# Designing a minibinder against an IS30 family transposase

A phenylalanine sits at the heart of this site on an IS30 family transposase from Actinomycetes, sharing a helix with an arginine, a lysine and neighboring leucines. The binder is a 65-residue miniprotein. Every structure and binding effect described here is computed, and none is measured.

Target sequence: MSGAEPLRVQEREIISRELGREKSARFIGKLLGRHHSTIAREIERNGGAAEYRAIAAQERYDQYKVRPKERKLVASTRLHDAVNEGLENKWSPGQISTRLKTDHPDDPEMRVSHETIYQLDVRR

Starting binder: PPSDLDPNSPEGIRKRMIFLELLGQYGKQEKEINERYKDYSPEEREKALDILDKISDEKMKKYLQ

Modelled complex:
């Protein structure tokens, strides 16, 4: 899978427009000079063709780049393992967040909001 | 994709028009393949589309150089 340059906002605008014209990821890839898998992944991560909106997709990309809480969660192996264990056991993000506070009452490194866990779960 | 030529030059206009024509051909051919392969496995349809993509890339290379 190629690691092409990040999509520019103008390219996201074209994706949104062409999806409204019911064009495929392969068609849009040819139009933009991008591989169709890059276009397909972009559309899928943003809710599919019907839900894709260029500004919302650009905002998700910008927030992903500058969301240090999610990056710290991934970098903290101990916290990440505890969160994943809770998700594998079918706990809700709220239950996991509360359990970490209860199980680790004096450890500020074992804290994460349920919203951060929800975003991690949806994106994995 | 369009070249780095001046887009308002005669050659830039010609290449843009050829690109858009080839892209339109590709879109029609993609629709035809999707219809022809609608009862085939997704894997066989994707193989046919990969071949179309290669043919399209070769046409664009030939006519936009």

At the start, the binder's first helix lays Phe19, Leu23 and Tyr26 across a target patch formed by Arg26, Phe27, Lys30 and Leu31, while binder Glu30 hydrogen-bonds to target Ser24. From the second helix, Glu46, Asp50 and Asp53 form salt bridges with target Arg26, and Asp57 pairs with target Lys30.

Each candidate is compared with the parent, the best design up to that point. Substitutions always refer to the binder.

## Candidate 1

The loop substitution p.Pro7Ser gives a predicted gain. Neither proline nor serine keeps a steady contact with the target, so the interface does not explain the result. This candidate becomes the parent.

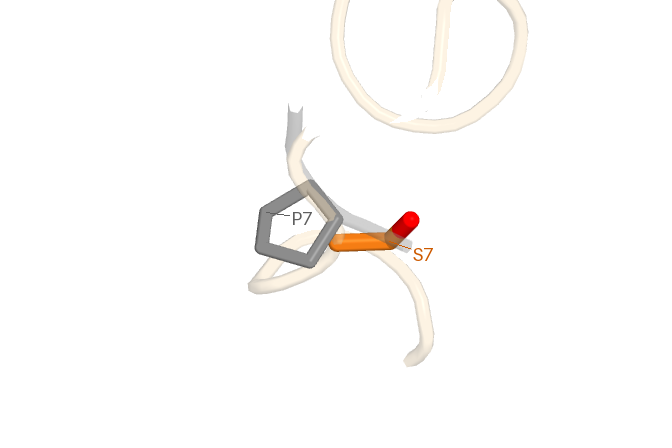
Close-up of p.Pro7Ser, old side chain in gray and new in orange, with no target residue (blue in these views) near enough to draw. Dashes in these pictures mark polar contacts in a single prediction; the discussion ignores those that don't recur across predictions.

## Candidate 2

Together, p.Gly27Asp in the first helix and p.Glu46Asp in the second bring a predicted gain. Binder Gly27 only grazes target Phe27, whereas aspartate packs against that ring and forms a salt bridge with target Lys23. Binder Asp46 keeps the glutamate's bridge to target Arg26, and binder Ser56 now rests on target Lys30. The added charge pair may help, but neither substitution is tested alone. Both carry forward.

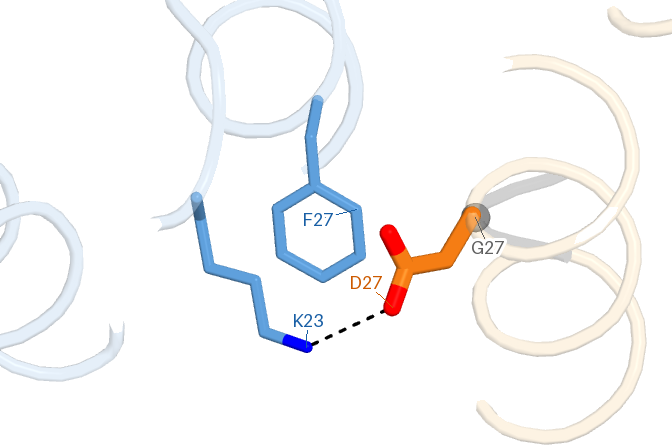
Close-up of p.Gly27Asp with target Lys23 and Phe27.

## Candidate 3

With p.Tyr26Met, in the first helix, the predicted loss is large. Tyrosine lies against target Arg26, Phe27 and Lys30; methionine gives up Arg26, and the pose shifts. Binder Glu30 moves against that arginine, while binder Ser56 leaves target Lys30. A narrow, flexible chain probably cannot replace the ring's broad face.

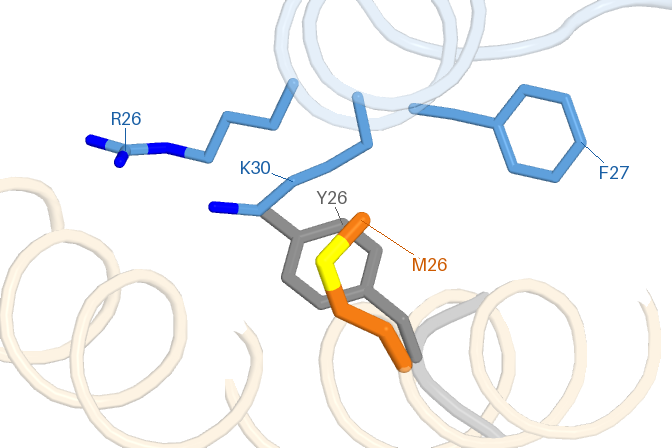
Close-up of p.Tyr26Met with target Arg26, Phe27 and Lys30, the old binder laid onto the new pose.

## Candidate 4

In the second helix, p.Asp57Glu produces a predicted loss. The salt bridge to target Lys30 disappears, leaving glutamate without a steady partner, and binder Asp53 loses its backbone hydrogen bond with the same lysine. Since the charge is unchanged, the extra methylene is the likely problem.

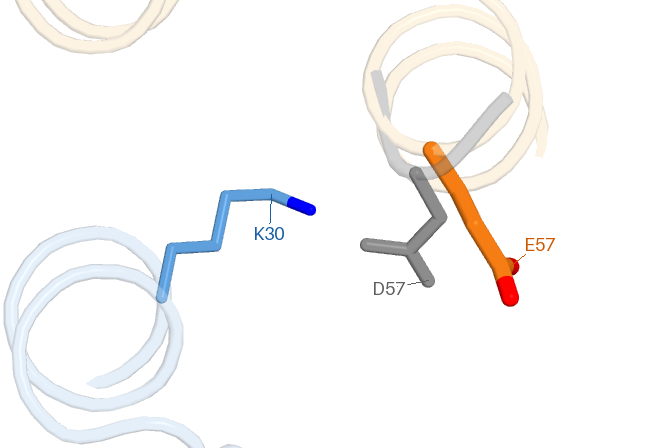
Close-up of p.Asp57Glu with target Lys30.

## Candidate 5

Combining p.Leu23Tyr and p.Tyr26Gln in the first helix leads to a large predicted loss. In the parent, these residues together cover target Arg26, Phe27, Lys30 and Leu31. The candidate has no reliable bound arrangement, so its contacts cannot be read. Added bulk at one position or the missing ring at the other could be responsible.

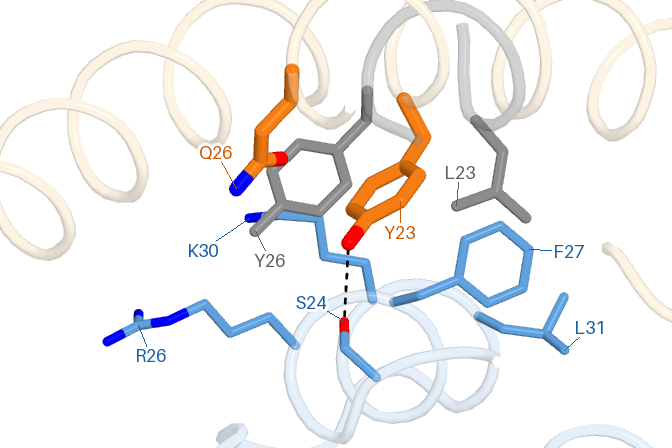
Close-up of p.Leu23Tyr and p.Tyr26Gln with target Ser24, Arg26, Phe27, Lys30 and Leu31.

## Candidate 6

A large predicted loss follows p.Glu30Asp in the first helix. The parent's glutamate hydrogen-bonds to target Ser24, but with aspartate the binder cannot be placed with confidence. The shorter side chain may fail to reach the serine.

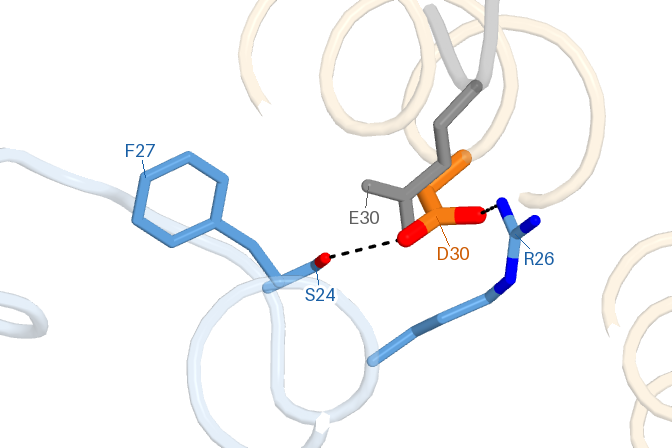
Close-up of p.Glu30Asp with target Ser24, Arg26 and Phe27.

## Candidate 7

For p.Glu30Gln, the result is a predicted loss. Glutamine matches glutamate in length and keeps the hydrogen bond to target Ser24, yet it is neutral. Charge therefore seems to matter alongside reach, perhaps because a carboxylate is a stronger acceptor and suits this basic surface.

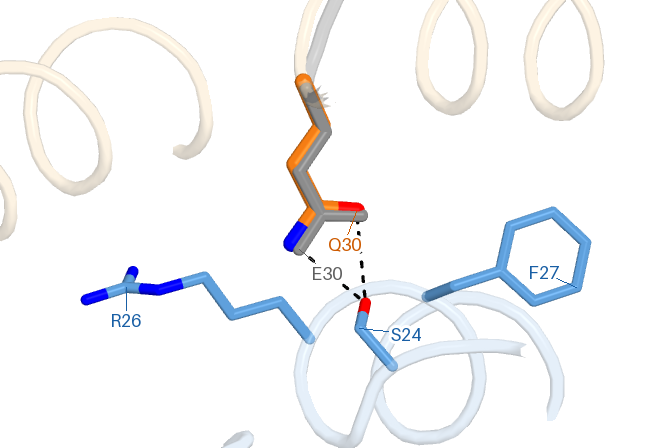
Close-up of p.Glu30Gln with target Ser24, Arg26 and Phe27.

## Candidate 8

The substitution p.Leu23Val carries a large predicted loss. Leucine extends from the first helix to target Phe27, Lys30 and Leu31, while valine touches only Phe27. Hydrophobic character is apparently insufficient without the length to span this patch.

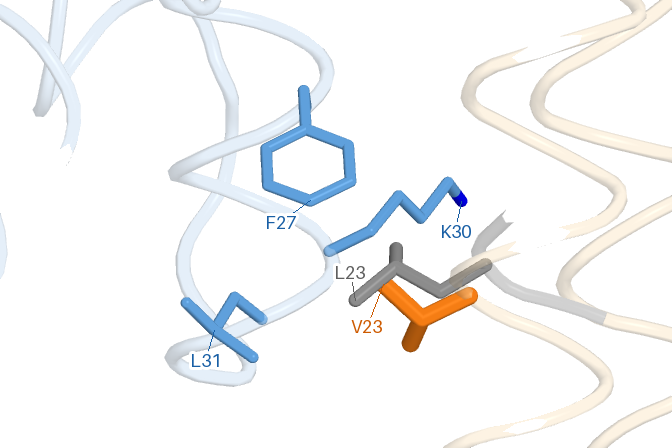
Close-up of p.Leu23Val with target Phe27, Lys30 and Leu31.

## Candidate 9

Introducing p.Glu30Arg results in a large predicted loss. No dependable binding mode emerges. The glutamate that bonds to target Ser24 gives way to a longer, positive side chain, which target Arg26 nearby would plausibly repel.

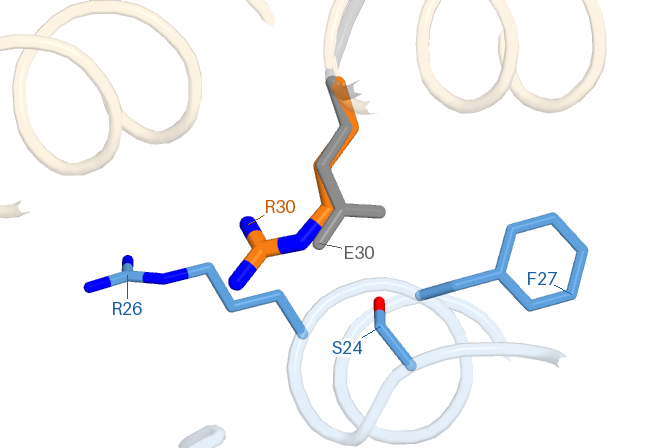
Close-up of p.Glu30Arg with target Ser24, Arg26 and Phe27, the variant laid onto the earlier design's pose.

## Candidate 10

With p.Asp57Asn, predicted binding is essentially unchanged. The salt bridge to target Lys30 becomes a hydrogen bond. Set beside the glutamate result, this suggests that a short polar side chain matters more here than charge. The parent keeps Asp57.

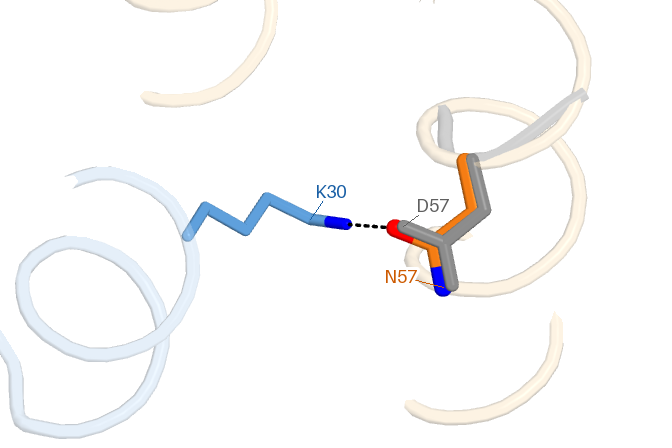
Close-up of p.Asp57Asn with target Lys30.

## Candidate 11

A predicted gain comes with p.Tyr40Phe, which removes a hydroxyl in the loop between the helices. Neither ring engages the target steadily, so the contacts offer no explanation. This candidate is the new parent.

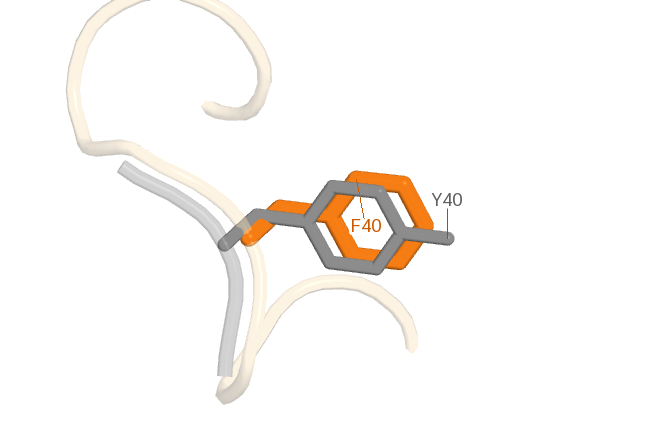
Close-up of p.Tyr40Phe, with no target residue near enough to draw.

## Candidate 12

Tried on the parent carrying Phe40, p.Glu30Arg again gives a large predicted loss. Arginine replaces the hydrogen-bond partner of target Ser24, and the binder's placement is once more uncertain. The repeat is consistent with a positive charge being unwelcome here.

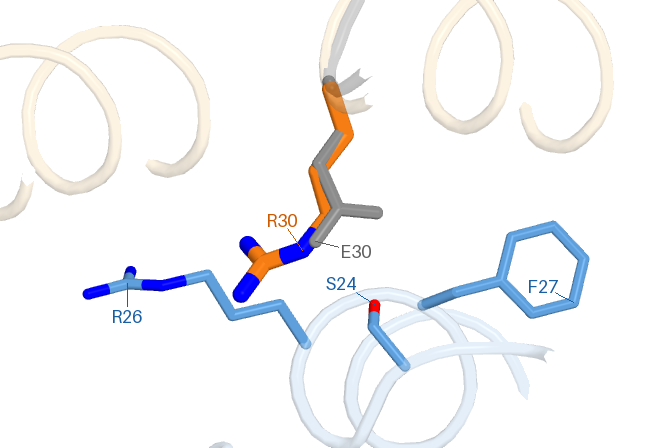
Close-up of p.Glu30Arg with target Ser24, Arg26 and Phe27, the variant overlaid on the earlier design's pose.

## Candidate 13

Farther along the first helix, p.Asn34Asp is about neutral in the prediction. Neither residue has a lasting target contact, so the added negative charge has no evident partner. The parent stays.

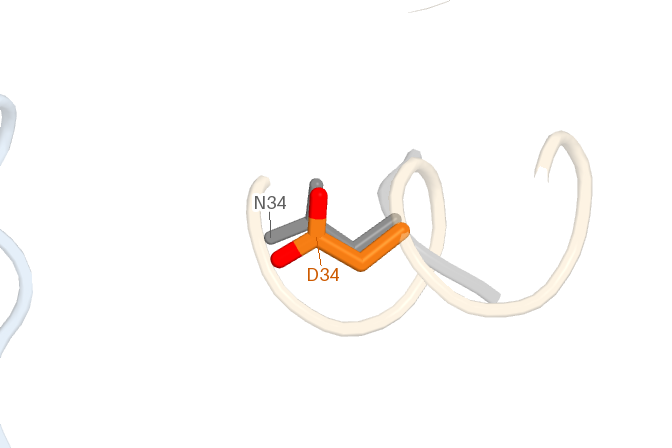
Close-up of p.Asn34Asp, with no target residue in drawing range.

## Candidate 14

The substitution p.Leu5Glu leaves predicted binding about level. This position in the N-terminal loop makes no steady target contact, whether hydrophobic or acidic. The substitution is not retained.

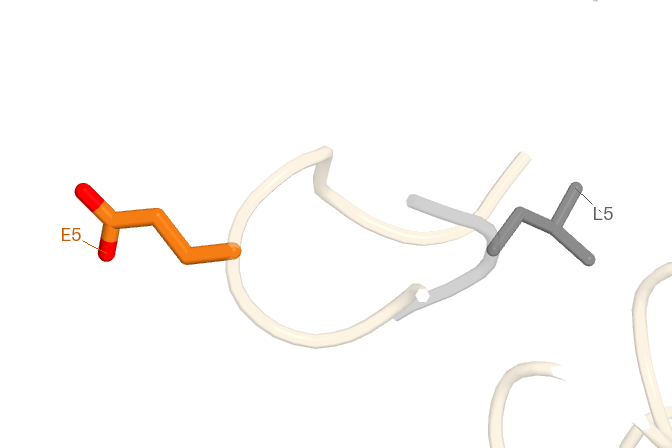
Close-up of p.Leu5Glu, the old binder laid onto the new pose, with no target residue near enough to draw.

## Candidate 15

For p.Tyr26Leu, the predicted loss is large. Leucine keeps target Lys30 but lets go of Arg26 and Phe27. Binder Glu30 settles against target Arg26, and binder Pro1 moves from target Leu32 to Gly33. As with methionine, an aliphatic side chain seems to cover too little of the patch.

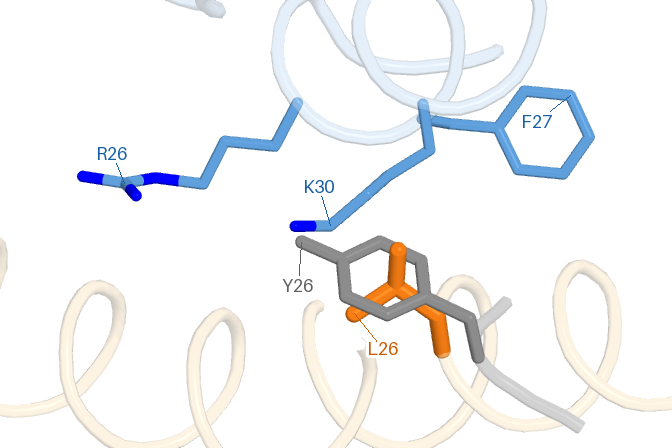
Close-up of p.Tyr26Leu with target Arg26, Phe27 and Lys30.

## Candidate 16

Making p.Tyr26Trp yields a predicted loss. Tryptophan preserves the packing on target Arg26, Phe27 and Lys30, which may be why it costs less than methionine or leucine. Binder Asp53 gains a salt bridge to target Lys30, but binder Leu23 loses touch with that lysine. The larger ring may disturb its neighbors' fit.

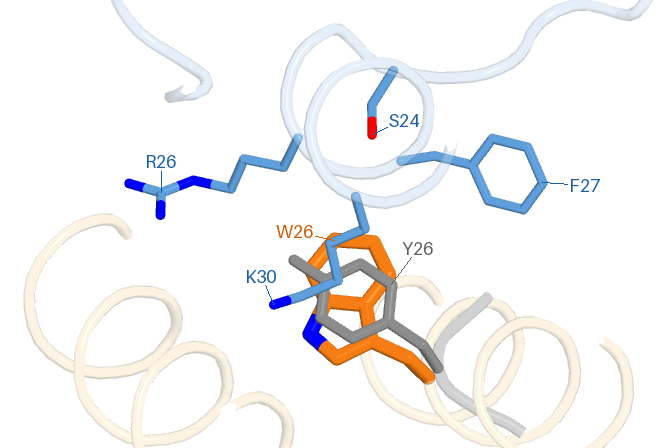
Close-up of p.Tyr26Trp with target Ser24, Arg26, Phe27 and Lys30.

## Candidate 17

A large predicted loss accompanies p.Leu23Gly. Glycine merely brushes target Phe27 and abandons target Lys30 and Leu31. Binder Asp27 also comes off target Phe27, binder Pro1 leaves target Leu32, and binder Lys31 is no longer close to the like-charged target Lys23. Removing the side chain probably opens a gap, and glycine may also loosen the helix.

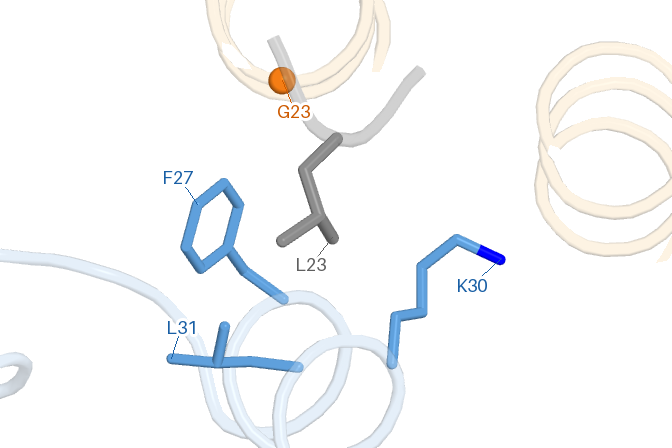
Close-up of p.Leu23Gly with target Phe27, Lys30 and Leu31.

## The final design

Candidate 11 is the best overall, carrying p.Pro7Ser, p.Gly27Asp, p.Tyr40Phe and p.Glu46Asp. It shows a large predicted gain over the start, and its interface is modelled with confidence.

Final binder: PPSDLDSNSPEGIRKRMIFLELLGQYDKQEKEINERYKDFSPEERDKALDILDKISDEKMKKYLQ

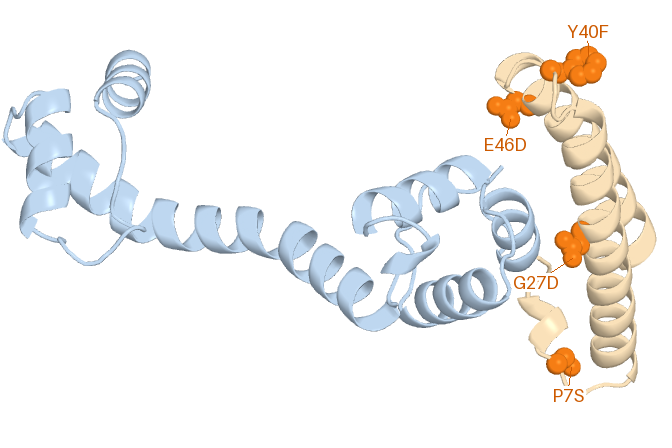
The final complex, with the target in pale blue, the binder in pale orange and side chains that differ from the start as orange spheres.

## What this target wants

The predictions favor a closely fitted hydrophobic center bordered by acidic side chains. Binder position 23 does best with leucine, which spans target Phe27, Lys30 and Leu31. Position 26 does best with tyrosine, apparently broad enough to cover target Arg26, Phe27 and Lys30 without disturbing its neighbors. Binder Phe19 on target Leu31 and binder Leu49 on target Arg26 extend the packing, though neither is varied.

At the border, the predictions favor glutamate at binder position 30, facing target Ser24, and a short aspartate or asparagine at 57, facing target Lys30. Binder Asp46, Asp50 and Asp53 gather around target Arg26, and binder Asp27 pairs with target Lys23, although their individual contributions are not isolated. Binder Ser7 and Phe40 are also favored, for reasons the contacts do not reveal.

The substitutions to avoid, on these predictions, are those that shrink binder Leu23, remove or enlarge the ring of Tyr26, lengthen Asp57, or shorten Glu30 or take away its negative charge.